Researcher: The target is a shikimate dehydrogenase family protein from Actinomycetes, possibly a single domain of it, and the binder is an antibody Fv.

Target sequence: MTGPDISGTTRLYAVLGDPVAQVRAPGLLNPLFARLGTDAVVVPVHVRPDGLAEVVRGLMRAGNVDGLLVTVPHKAAVCALVDELGPTAAVTGTANAVRRRVDGRLYAENFDGLGFVRGQQAADETE

Starting design: VH: EVQLVQSGAEVKKPGSSVKVSCKASGYTLSGSHISWVRQAPGQGLEWMGVIDPVEGVVNYAQKFQGRVTITADESTSTAYMELSSLRSEDTAVYYCARTELPRYASLSYWGQGTLVTVSS VL: NFMLTQPHSVSESPGKTVTISCTRSSGSISSYGVQWYQQRPGSAPTTVIYENSKRPSGVPDRFSGSIDSSSNSASLTISGLKTEDEADYYCQSFDSSARRLVFGGGTKLTVL

This is the structural model for those sequences.
Amino acid sequence: MTGPDISGTTRLYAVLGDPVAQVRAPGLLNPLFARLGTDAVVVPVHVRPDGLAEVVRGLMRAGNVDGLLVTVPHKAAVCALVDELGPTAAVTGTANAVRRRVDGRLYAENFDGLGFVRGQQAADETE
Amino acid sequence: EVQLVQSGAEVKKPGSSVKVSCKASGYTLSGSHISWVRQAPGQGLEWMGVIDPVEGVVNYAQKFQGRVTITADESTSTAYMELSSLRSEDTAVYYCARTELPRYASLSYWGQGTLVTVSS
Amino acid sequence: NFMLTQPHSVSESPGKTVTISCTRSSGSISSYGVQWYQQRPGSAPTTVIYENSKRPSGVPDRFSGSIDSSSNSASLTISGLKTEDEADYYCQSFDSSARRLVFGGGTKLTVL
Repeated sequence: MTGPDISGTTRLYAVLGDPVAQVRAPGLLNPLFARLGTDAVVVPVHVRPDGLAEVVRGLMRAGNVDGLLVTVPHKAAVCALVDELGPTAAVTGTANAVRRRVDGRLYAENFDGLGFVRGQQAADETE
Repeated sequence: EVQLVQSGAEVKKPGSSVKVSCKASGYTLSGSHISWVRQAPGQGLEWMGVIDPVEGVVNYAQKFQGRVTITADESTSTAYMELSSLRSEDTAVYYCARTELPRYASLSYWGQGTLVTVSS
Repeated sequence: NFMLTQPHSVSESPGKTVTISCTRSSGSISSYGVQWYQQRPGSAPTTVIYENSKRPSGVPDRFSGSIDSSSNSASLTISGLKTEDEADYYCQSFDSSARRLVFGGGTKLTVL
């Protein structure tokens, strides 16, 4: 298999880390998307700490980016870059995911990677 | 199936330290955090702190700041809680618990508990 | 900082219904979800209600949870009481300003 079939209708998710070669989310989620016929892809994005704010803001302004997954070393810093924290992120000071609410505000929390994607798809269906 | 298995009961003298381990089994993605909660005999539940085991970031309850150290080893799926300068008031069952990922911070899976007895 | 206040004990006969209250001292009970834990003697707590009213898989539907904004409280209701329901029950919420989990003092349920 050479990879997912990507087009202009494909929904994008980015995994932000430093480094990213070892991140597991693309290898777990992309084959699942293919099996389920879901037109989405998870892409690793190598972001240094001093670029995190610009990348988060830029990616979340892109209309076909549905969410971000966040890993080491950005889980703490990302909490300052969003409009609202969920309770788990607020208690720990870390988040592994960012999504855009229907009003455009950014929300960060900790999710199971599959649960994050499924929750985003359900919200999109109600918009 | 997610399970949290804690190290065995300990008897300690005042002024010493105790380190309790909490090993997770059943794979879950990195969205789960480990809290430590204690319960003195006949008393209620008292939250001690939480760790994000992937980033190693810890938030301690203020009452325990300076005496408790919470750590994790992601490669072995094990969290640790160390309480120093033990007093008789620290006699309690110590639980680890994992946060399940809904919108509300909840403790969905609990270890079996570790009794620490501080005898003077 | 807020407290969650529960009655120290409640009792009721098998087959009847009991309600355990959990009152928040400051700020709104609606701000964050309320969880309920059951703890039988000698055992670790287990979740019977999360996010105010949701039941984990395996928890009987005779356990229900609710929120009342006017009294600033949450309630755990157990209908069709069984002797196996005899346990301690704790409510729990989150304090965002202090960044901590808050437990109620616990309620001992006796089934007579």

Where does the binder sit?

Modeller: On a helix around Pro87 to Thr92 and the loops carrying Lys75, Thr94 and Asn110. Target residues have no prefix, while H: and L: mark the binder's heavy and light chains, each numbered sequentially. All structures and binding effects here are computed predictions, not experimental measurements. Each step is compared with the parent sequence, the best design up to that point.

Researcher: In CDR-H1, H:His33 rests against Thr88, Thr92 and Asn110 and hydrogen-bonds to Thr92. True or false: phenylalanine in place of H:His33 strengthens predicted binding.

Modeller: False; predicted binding gets weaker, so histidine stays. The variant cannot be placed reliably, but phenylalanine lacks the ring nitrogens to bond with Thr92, which may be the cost.

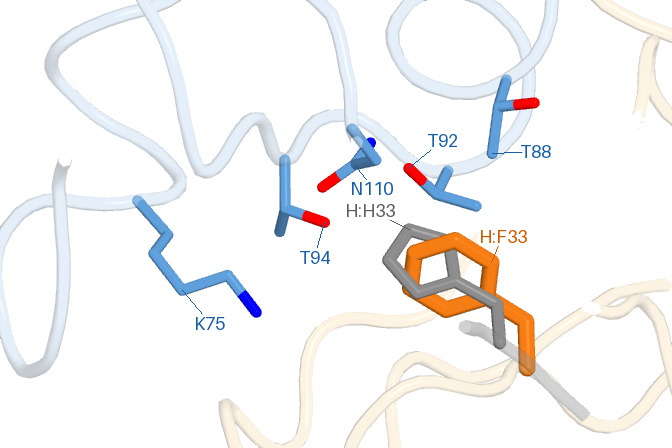
Phenylalanine in place of H:His33 near Thr88, Thr92 and Asn110, with the old side chain gray, the new one orange and target residues blue. The close-ups each come from a single predicted structure, whose polar contacts are dashed; the text goes by what most predictions agree on, which may be fewer bonds.

Researcher: In CDR-H2, H:Glu55 lies against Pro73 and Lys75 and hydrogen-bonds to the Lys75 backbone. Say whether tyrosine in place of H:Glu55 raises computed binding.

Modeller: It doesn't; computed binding falls, and the edit is dropped. The new pose is uncertain. A bulky, neutral ring probably suits this lysine-bearing loop less than a flexible acid does.

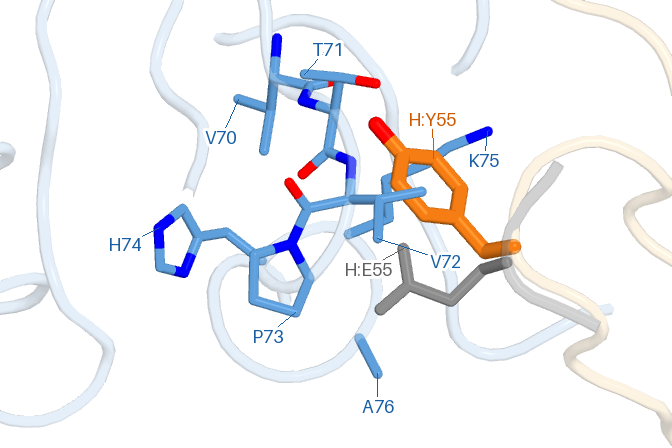
Tyrosine in place of H:Glu55, overlaid on the parent's pose near Pro73, His74 and Lys75.

Researcher: H:Pro102 in CDR-H3 only grazes Thr88 and Glu109. Quick question: does glycine in place of H:Pro102 improve modelled binding?

Modeller: Yes, modelled binding goes up greatly, and glycine enters the parent sequence. Its backbone hydrogen-bonds to Thr88 and to the backbone of Asn110. Elsewhere, the H:Glu100 backbone bonds to Thr88, H:Glu55 bonds to the His74 backbone, and H:Val54 meets Lys75. Proline is rigid and has no amide hydrogen, so removing it probably frees the loop to pair with the target's strand.

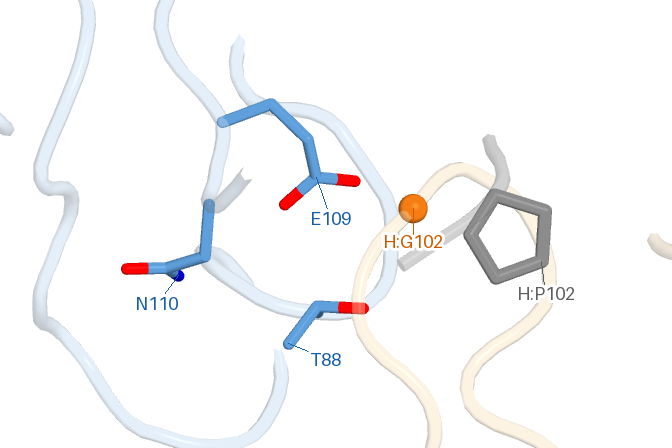
Glycine in place of H:Pro102, with Thr88, Glu109 and Asn110.

Researcher: Given those backbone bonds to Thr88 and Asn110, would you expect serine in place of H:Gly102 to loosen the binder's hold?

Modeller: Yes, the predicted hold loosens, so glycine remains. Serine keeps the same backbone bonds, although H:Glu55 loses its bond to His74. The local contacts don't explain the decline.

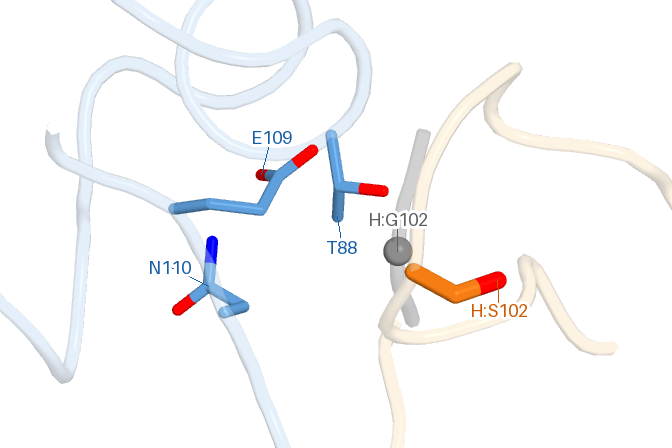
Serine in place of H:Gly102, with Thr88, Glu109 and Asn110.

Researcher: H:Asp52 in CDR-H2 forms a salt bridge with Lys75, and touches and hydrogen-bonds to Thr94. Should I expect tryptophan in place of H:Asp52 to leave binding intact, or change it?

Modeller: Expect a large change for the worse; aspartate is kept. No dependable pose emerges, but tryptophan cannot form the salt bridge and may be too large for the space.

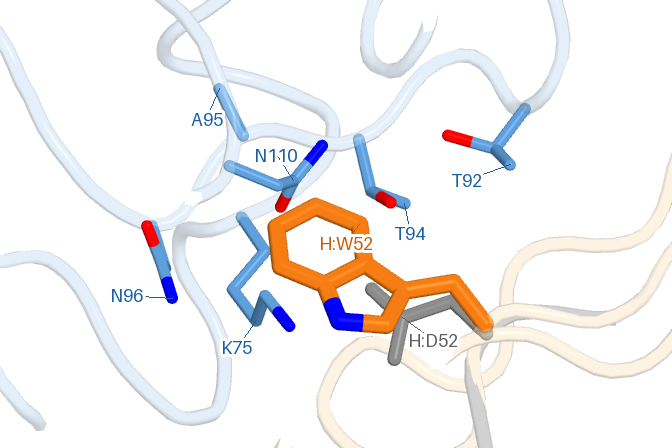
Tryptophan in place of H:Asp52, overlaid on the parent's pose near Lys75, Thr92 and Thr94.

Researcher: H:Gly31 in CDR-H1 has no lasting target contact, and H:Tyr104 in CDR-H3 just brushes Pro87. State whether aspartate in place of H:Gly31, together with serine in place of H:Tyr104, is favourable or unfavourable for predicted binding.

Modeller: Favourable in the prediction, and both are carried forward. Neither new residue holds a steady contact at this step, so the contacts leave the gain unexplained, and neither edit can take the credit alone.

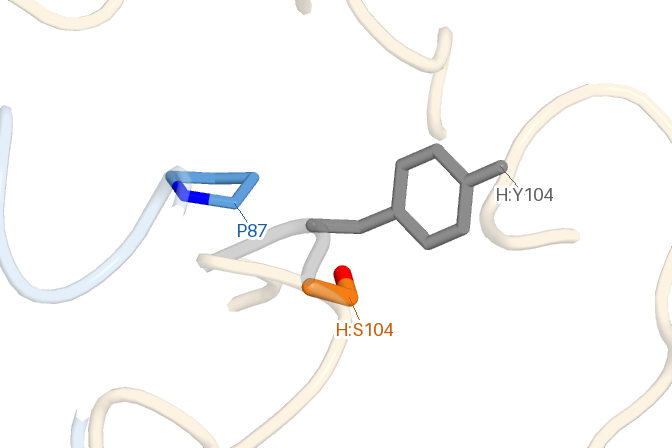
Serine in place of H:Tyr104, with Pro87.

Researcher: H:Glu55 now lies against Val72, Pro73 and Lys75 and bonds to the backbone of His74, Lys75 and Ala76. True or false: arginine in place of H:Glu55 strengthens modelled binding.

Modeller: False; modelled binding gets much weaker, and the parent sequence stands. The pose is unresolved. Arginine would bring positive charge toward Lys75 and cannot accept hydrogen bonds from backbone amides as glutamate can, and both probably matter.

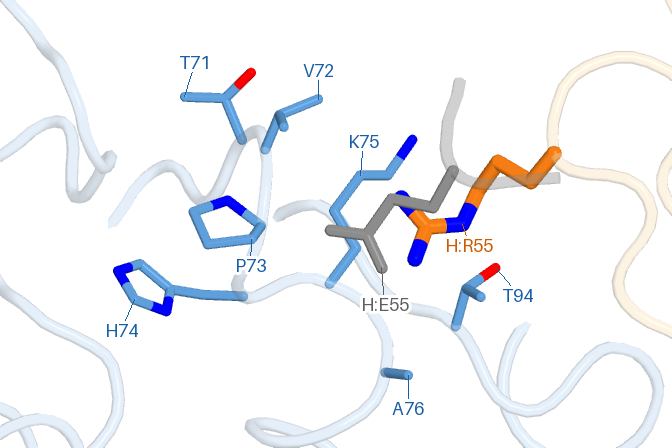
Arginine in place of H:Glu55, with the loop from Thr71 to Ala76.

Researcher: H:Thr99 in CDR-H3 has no persistent target contact in the current parent sequence. Say whether isoleucine in place of H:Thr99 raises predicted binding.

Modeller: It does raise predicted binding, and the edit is adopted. Isoleucine settles against Thr88. H:His33 gains a hydrogen bond to Thr94, H:Glu55 touches Thr94, and H:Leu101 reaches Asp112. In exchange, H:Val54 eases off Lys75 and H:Glu55 loses its bonds to the His74 and Lys75 backbone. The larger nonpolar side chain plausibly fills space beside the helix.

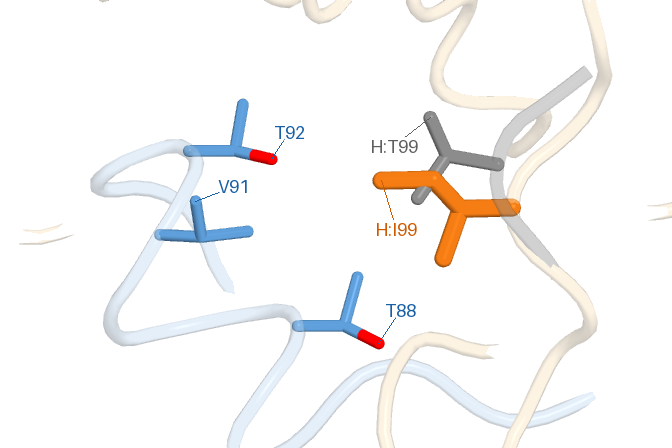
Isoleucine in place of H:Thr99, with Thr88, Val91 and Thr92.

Researcher: H:Val57 in CDR-H2 leans on Thr94, and H:Ile99 on Thr88. Do asparagine in place of H:Val57 and glutamine in place of H:Ile99 together improve computed binding?

Modeller: No, computed binding is far worse, and neither is kept. Asparagine still meets Thr94, but glutamine only skims Thr88, Val91 and Thr92. H:His33 loses its Thr94 bond and H:Leu101 leaves Asp112, though H:Glu55 regains its bond to the Lys75 backbone. Polar amides may be poor substitutes for nonpolar packing here, but the effects of the two edits cannot be separated.

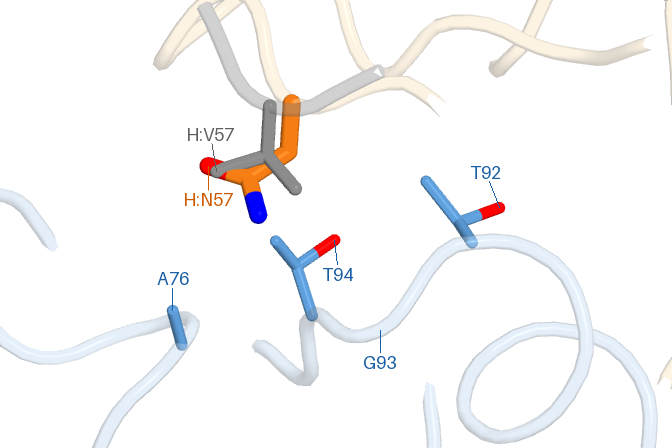
Asparagine in place of H:Val57, with Ala76, Gly93 and Thr94.

Researcher: H:Glu55 contacts Val72, Pro73, Lys75 and Thr94, while L:Phe94 in CDR-L3 covers Pro87, Ala90 and Val91. Would you expect proline in place of H:Glu55, with arginine in place of L:Phe94, to loosen the hold?

Modeller: Yes, the modelled hold loosens sharply, and both are discarded. Proline hardly reaches Val72 and Lys75, and arginine keeps Pro87 and Val91 but not Ala90. H:His33 loses its bonds to Thr92 and Thr94, and H:Ile99 comes off Thr88, although H:His33 now touches Asn110 and the H:Val54 backbone bonds to Lys75. The cause could be the missing acid, the charge on a nonpolar patch, or both.

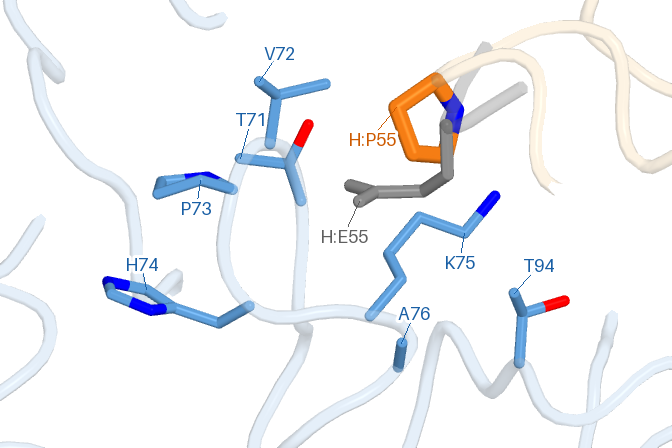
Proline in place of H:Glu55, with Val72, Pro73, Lys75 and Thr94.

Researcher: H:Gly102 currently bonds only to Asn110, backbone to backbone. Should I expect aspartate in place of H:Gly102 to leave binding intact, or change it?

Modeller: Expect it to stay about intact; the parent sequence keeps glycine. Aspartate preserves the backbone bond and touches Phe111, but sits near the likewise negative Glu109. The added packing and the repulsion may cancel.

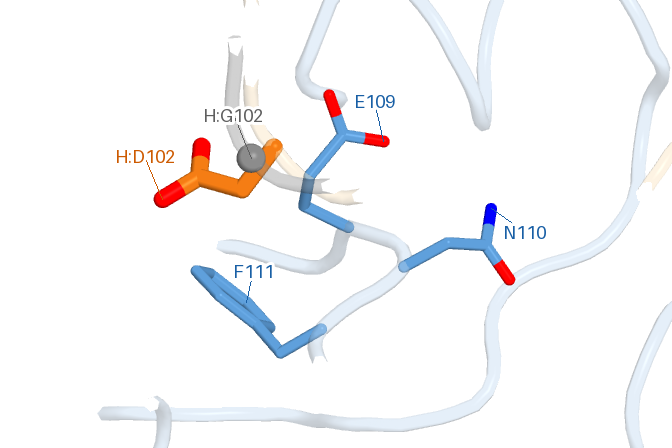
Aspartate in place of H:Gly102, with Glu109, Asn110 and Phe111.

Researcher: State whether tyrosine in place of L:Phe94, the ring over Pro87, Ala90 and Val91, is favourable or unfavourable for predicted binding.

Modeller: Neither; the prediction looks neutral, and phenylalanine stays. Tyrosine covers the same residues, suggesting that the ring does the work and the hydroxyl adds little.

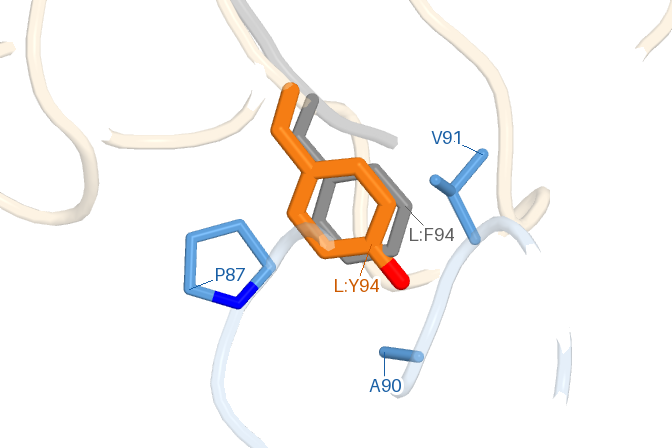
Tyrosine in place of L:Phe94, with Pro87, Ala90 and Val91.

Researcher: H:Val54 in CDR-H2 makes only glancing contact with Val72 and Lys75. True or false: glutamate in place of H:Val54 strengthens computed binding.

Modeller: True, computed binding improves, and the edit joins the parent sequence. Glutamate lies against Val72 and forms a salt bridge with Lys75. H:Glu55 recovers its bond to the Lys75 backbone, while H:His33 loses its Thr94 bond and H:Leu101 its Asp112 contact. Pairing another acid with the lysine is the likely benefit.

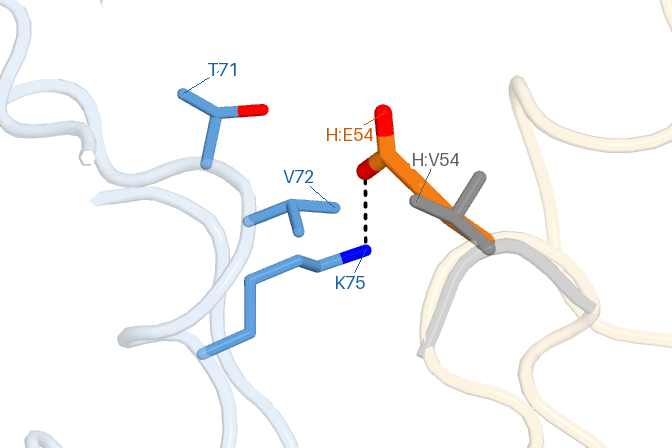
Glutamate in place of H:Val54, with Thr71, Val72 and Lys75.

Researcher: Beside that new acid, H:Glu55 touches Val72, Pro73, Lys75 and Thr94 and bonds to the His74 and Lys75 backbone. Say whether tyrosine in place of H:Glu55 raises predicted binding in this setting.

Modeller: It doesn't; it lowers predicted binding, so glutamate is retained. Tyrosine rests on Pro73 and Ala76 and bonds to the Pro73 backbone instead, and H:Val50 loses contact with Val91. The neighbouring acid apparently cannot replace glutamate's fit to this loop.

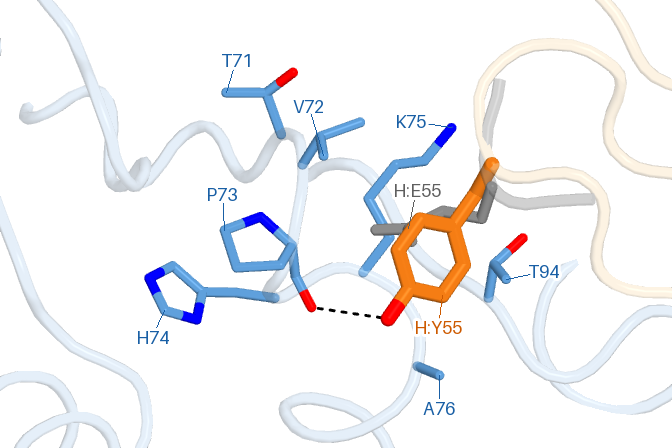
Tyrosine in place of H:Glu55, with Pro73, His74, Lys75 and Ala76.

Researcher: L:Arg99 in CDR-L3 hydrogen-bonds to the backbone of Ala90 and Val91. Quick question: does leucine in place of L:Arg99 improve modelled binding?

Modeller: No, modelled binding stays about the same, and arginine remains. Leucine gives up those bonds and sits against Ala90, so nonpolar contact may roughly compensate.

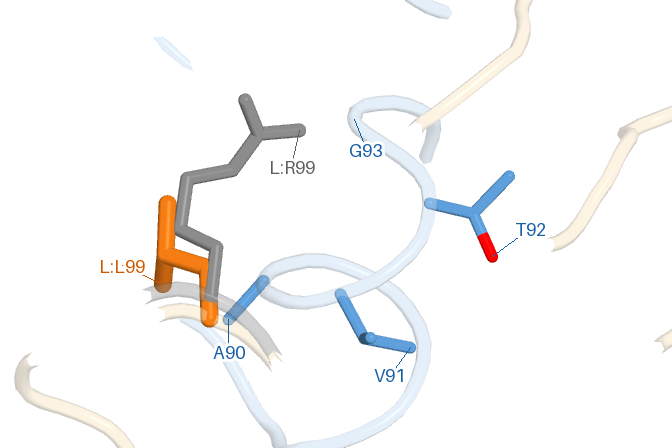
Leucine in place of L:Arg99, with Ala90, Val91 and Thr92.

Researcher: H:Asp52 still pairs with Lys75 and bonds to Thr94, and L:Leu101 in CDR-L3 touches Val91. Would you expect isoleucine in place of H:Asp52, with arginine in place of L:Leu101, to loosen the hold?

Modeller: Yes, the predicted hold loosens greatly, and neither is adopted. The binder shifts, with isoleucine against Thr92 and arginine finding no stable partner. H:His33 leaves Thr88 and Thr92 for Asn110, H:Glu55 forms a salt bridge with Lys75, and L:Arg99 bonds to the Thr92 backbone. Losing the aspartate's polar contacts or the leucine's packing could each contribute.

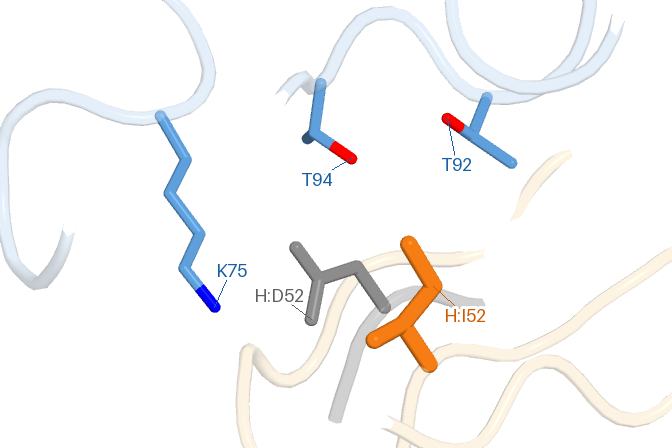
Isoleucine in place of H:Asp52, with Lys75, Thr92 and Thr94.

Researcher: Which design ranks highest overall?

Modeller: The one carrying H:Asp31, H:Glu54, H:Ile99, H:Gly102 and H:Ser104. It is predicted to bind far better than the start, with a confidently modelled interface in which H:Asp31 forms a salt bridge with Arg24.

Its sequence: VH: EVQLVQSGAEVKKPGSSVKVSCKASGYTLSDSHISWVRQAPGQGLEWMGVIDPEEGVVNYAQKFQGRVTITADESTSTAYMELSSLRSEDTAVYYCARIELGRSASLSYWGQGTLVTVSS VL: NFMLTQPHSVSESPGKTVTISCTRSSGSISSYGVQWYQQRPGSAPTTVIYENSKRPSGVPDRFSGSIDSSSNSASLTISGLKTEDEADYYCQSFDSSARRLVFGGGTKLTVL

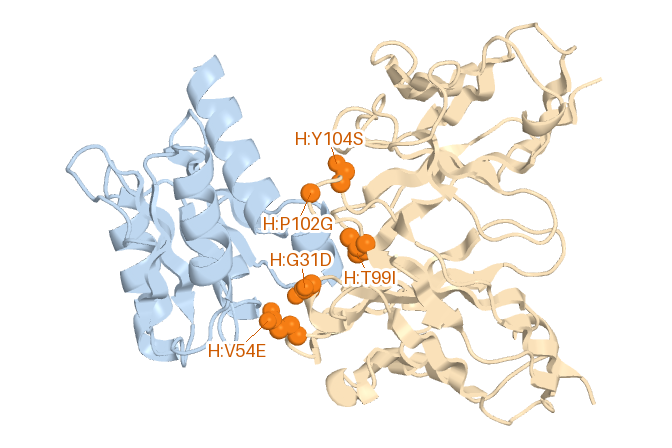
The whole final complex, with the target pale blue, the binder pale orange and side chains that differ from the start as orange spheres.

Researcher: What does this target want from a binder?

Modeller: Around Lys75, the predictions favour acids: H:Asp52 and H:Glu54 for salt bridges, and H:Glu55 for the loop's backbone. On the helix, they favour nonpolar packing, with H:Ile99 against Thr88 and phenylalanine or tyrosine at L:94, alongside H:His33 bonding to Thr92. H:Trp47, H:Val50 and L:Leu101 surround Val91, though their separate contributions are untested, and L:99 accepts arginine or leucine. At H:102, they favour a backbone able to pair with Asn110, with glycine and aspartate about level and serine behind glycine.

They argue against proline at H:102, phenylalanine at H:33, tryptophan at H:52, and tyrosine or arginine at H:55. Less certainly, because those edits come in pairs, they also disfavour trading the nonpolar side chains at H:57, H:99, L:94 and L:101 for amides or positive charges.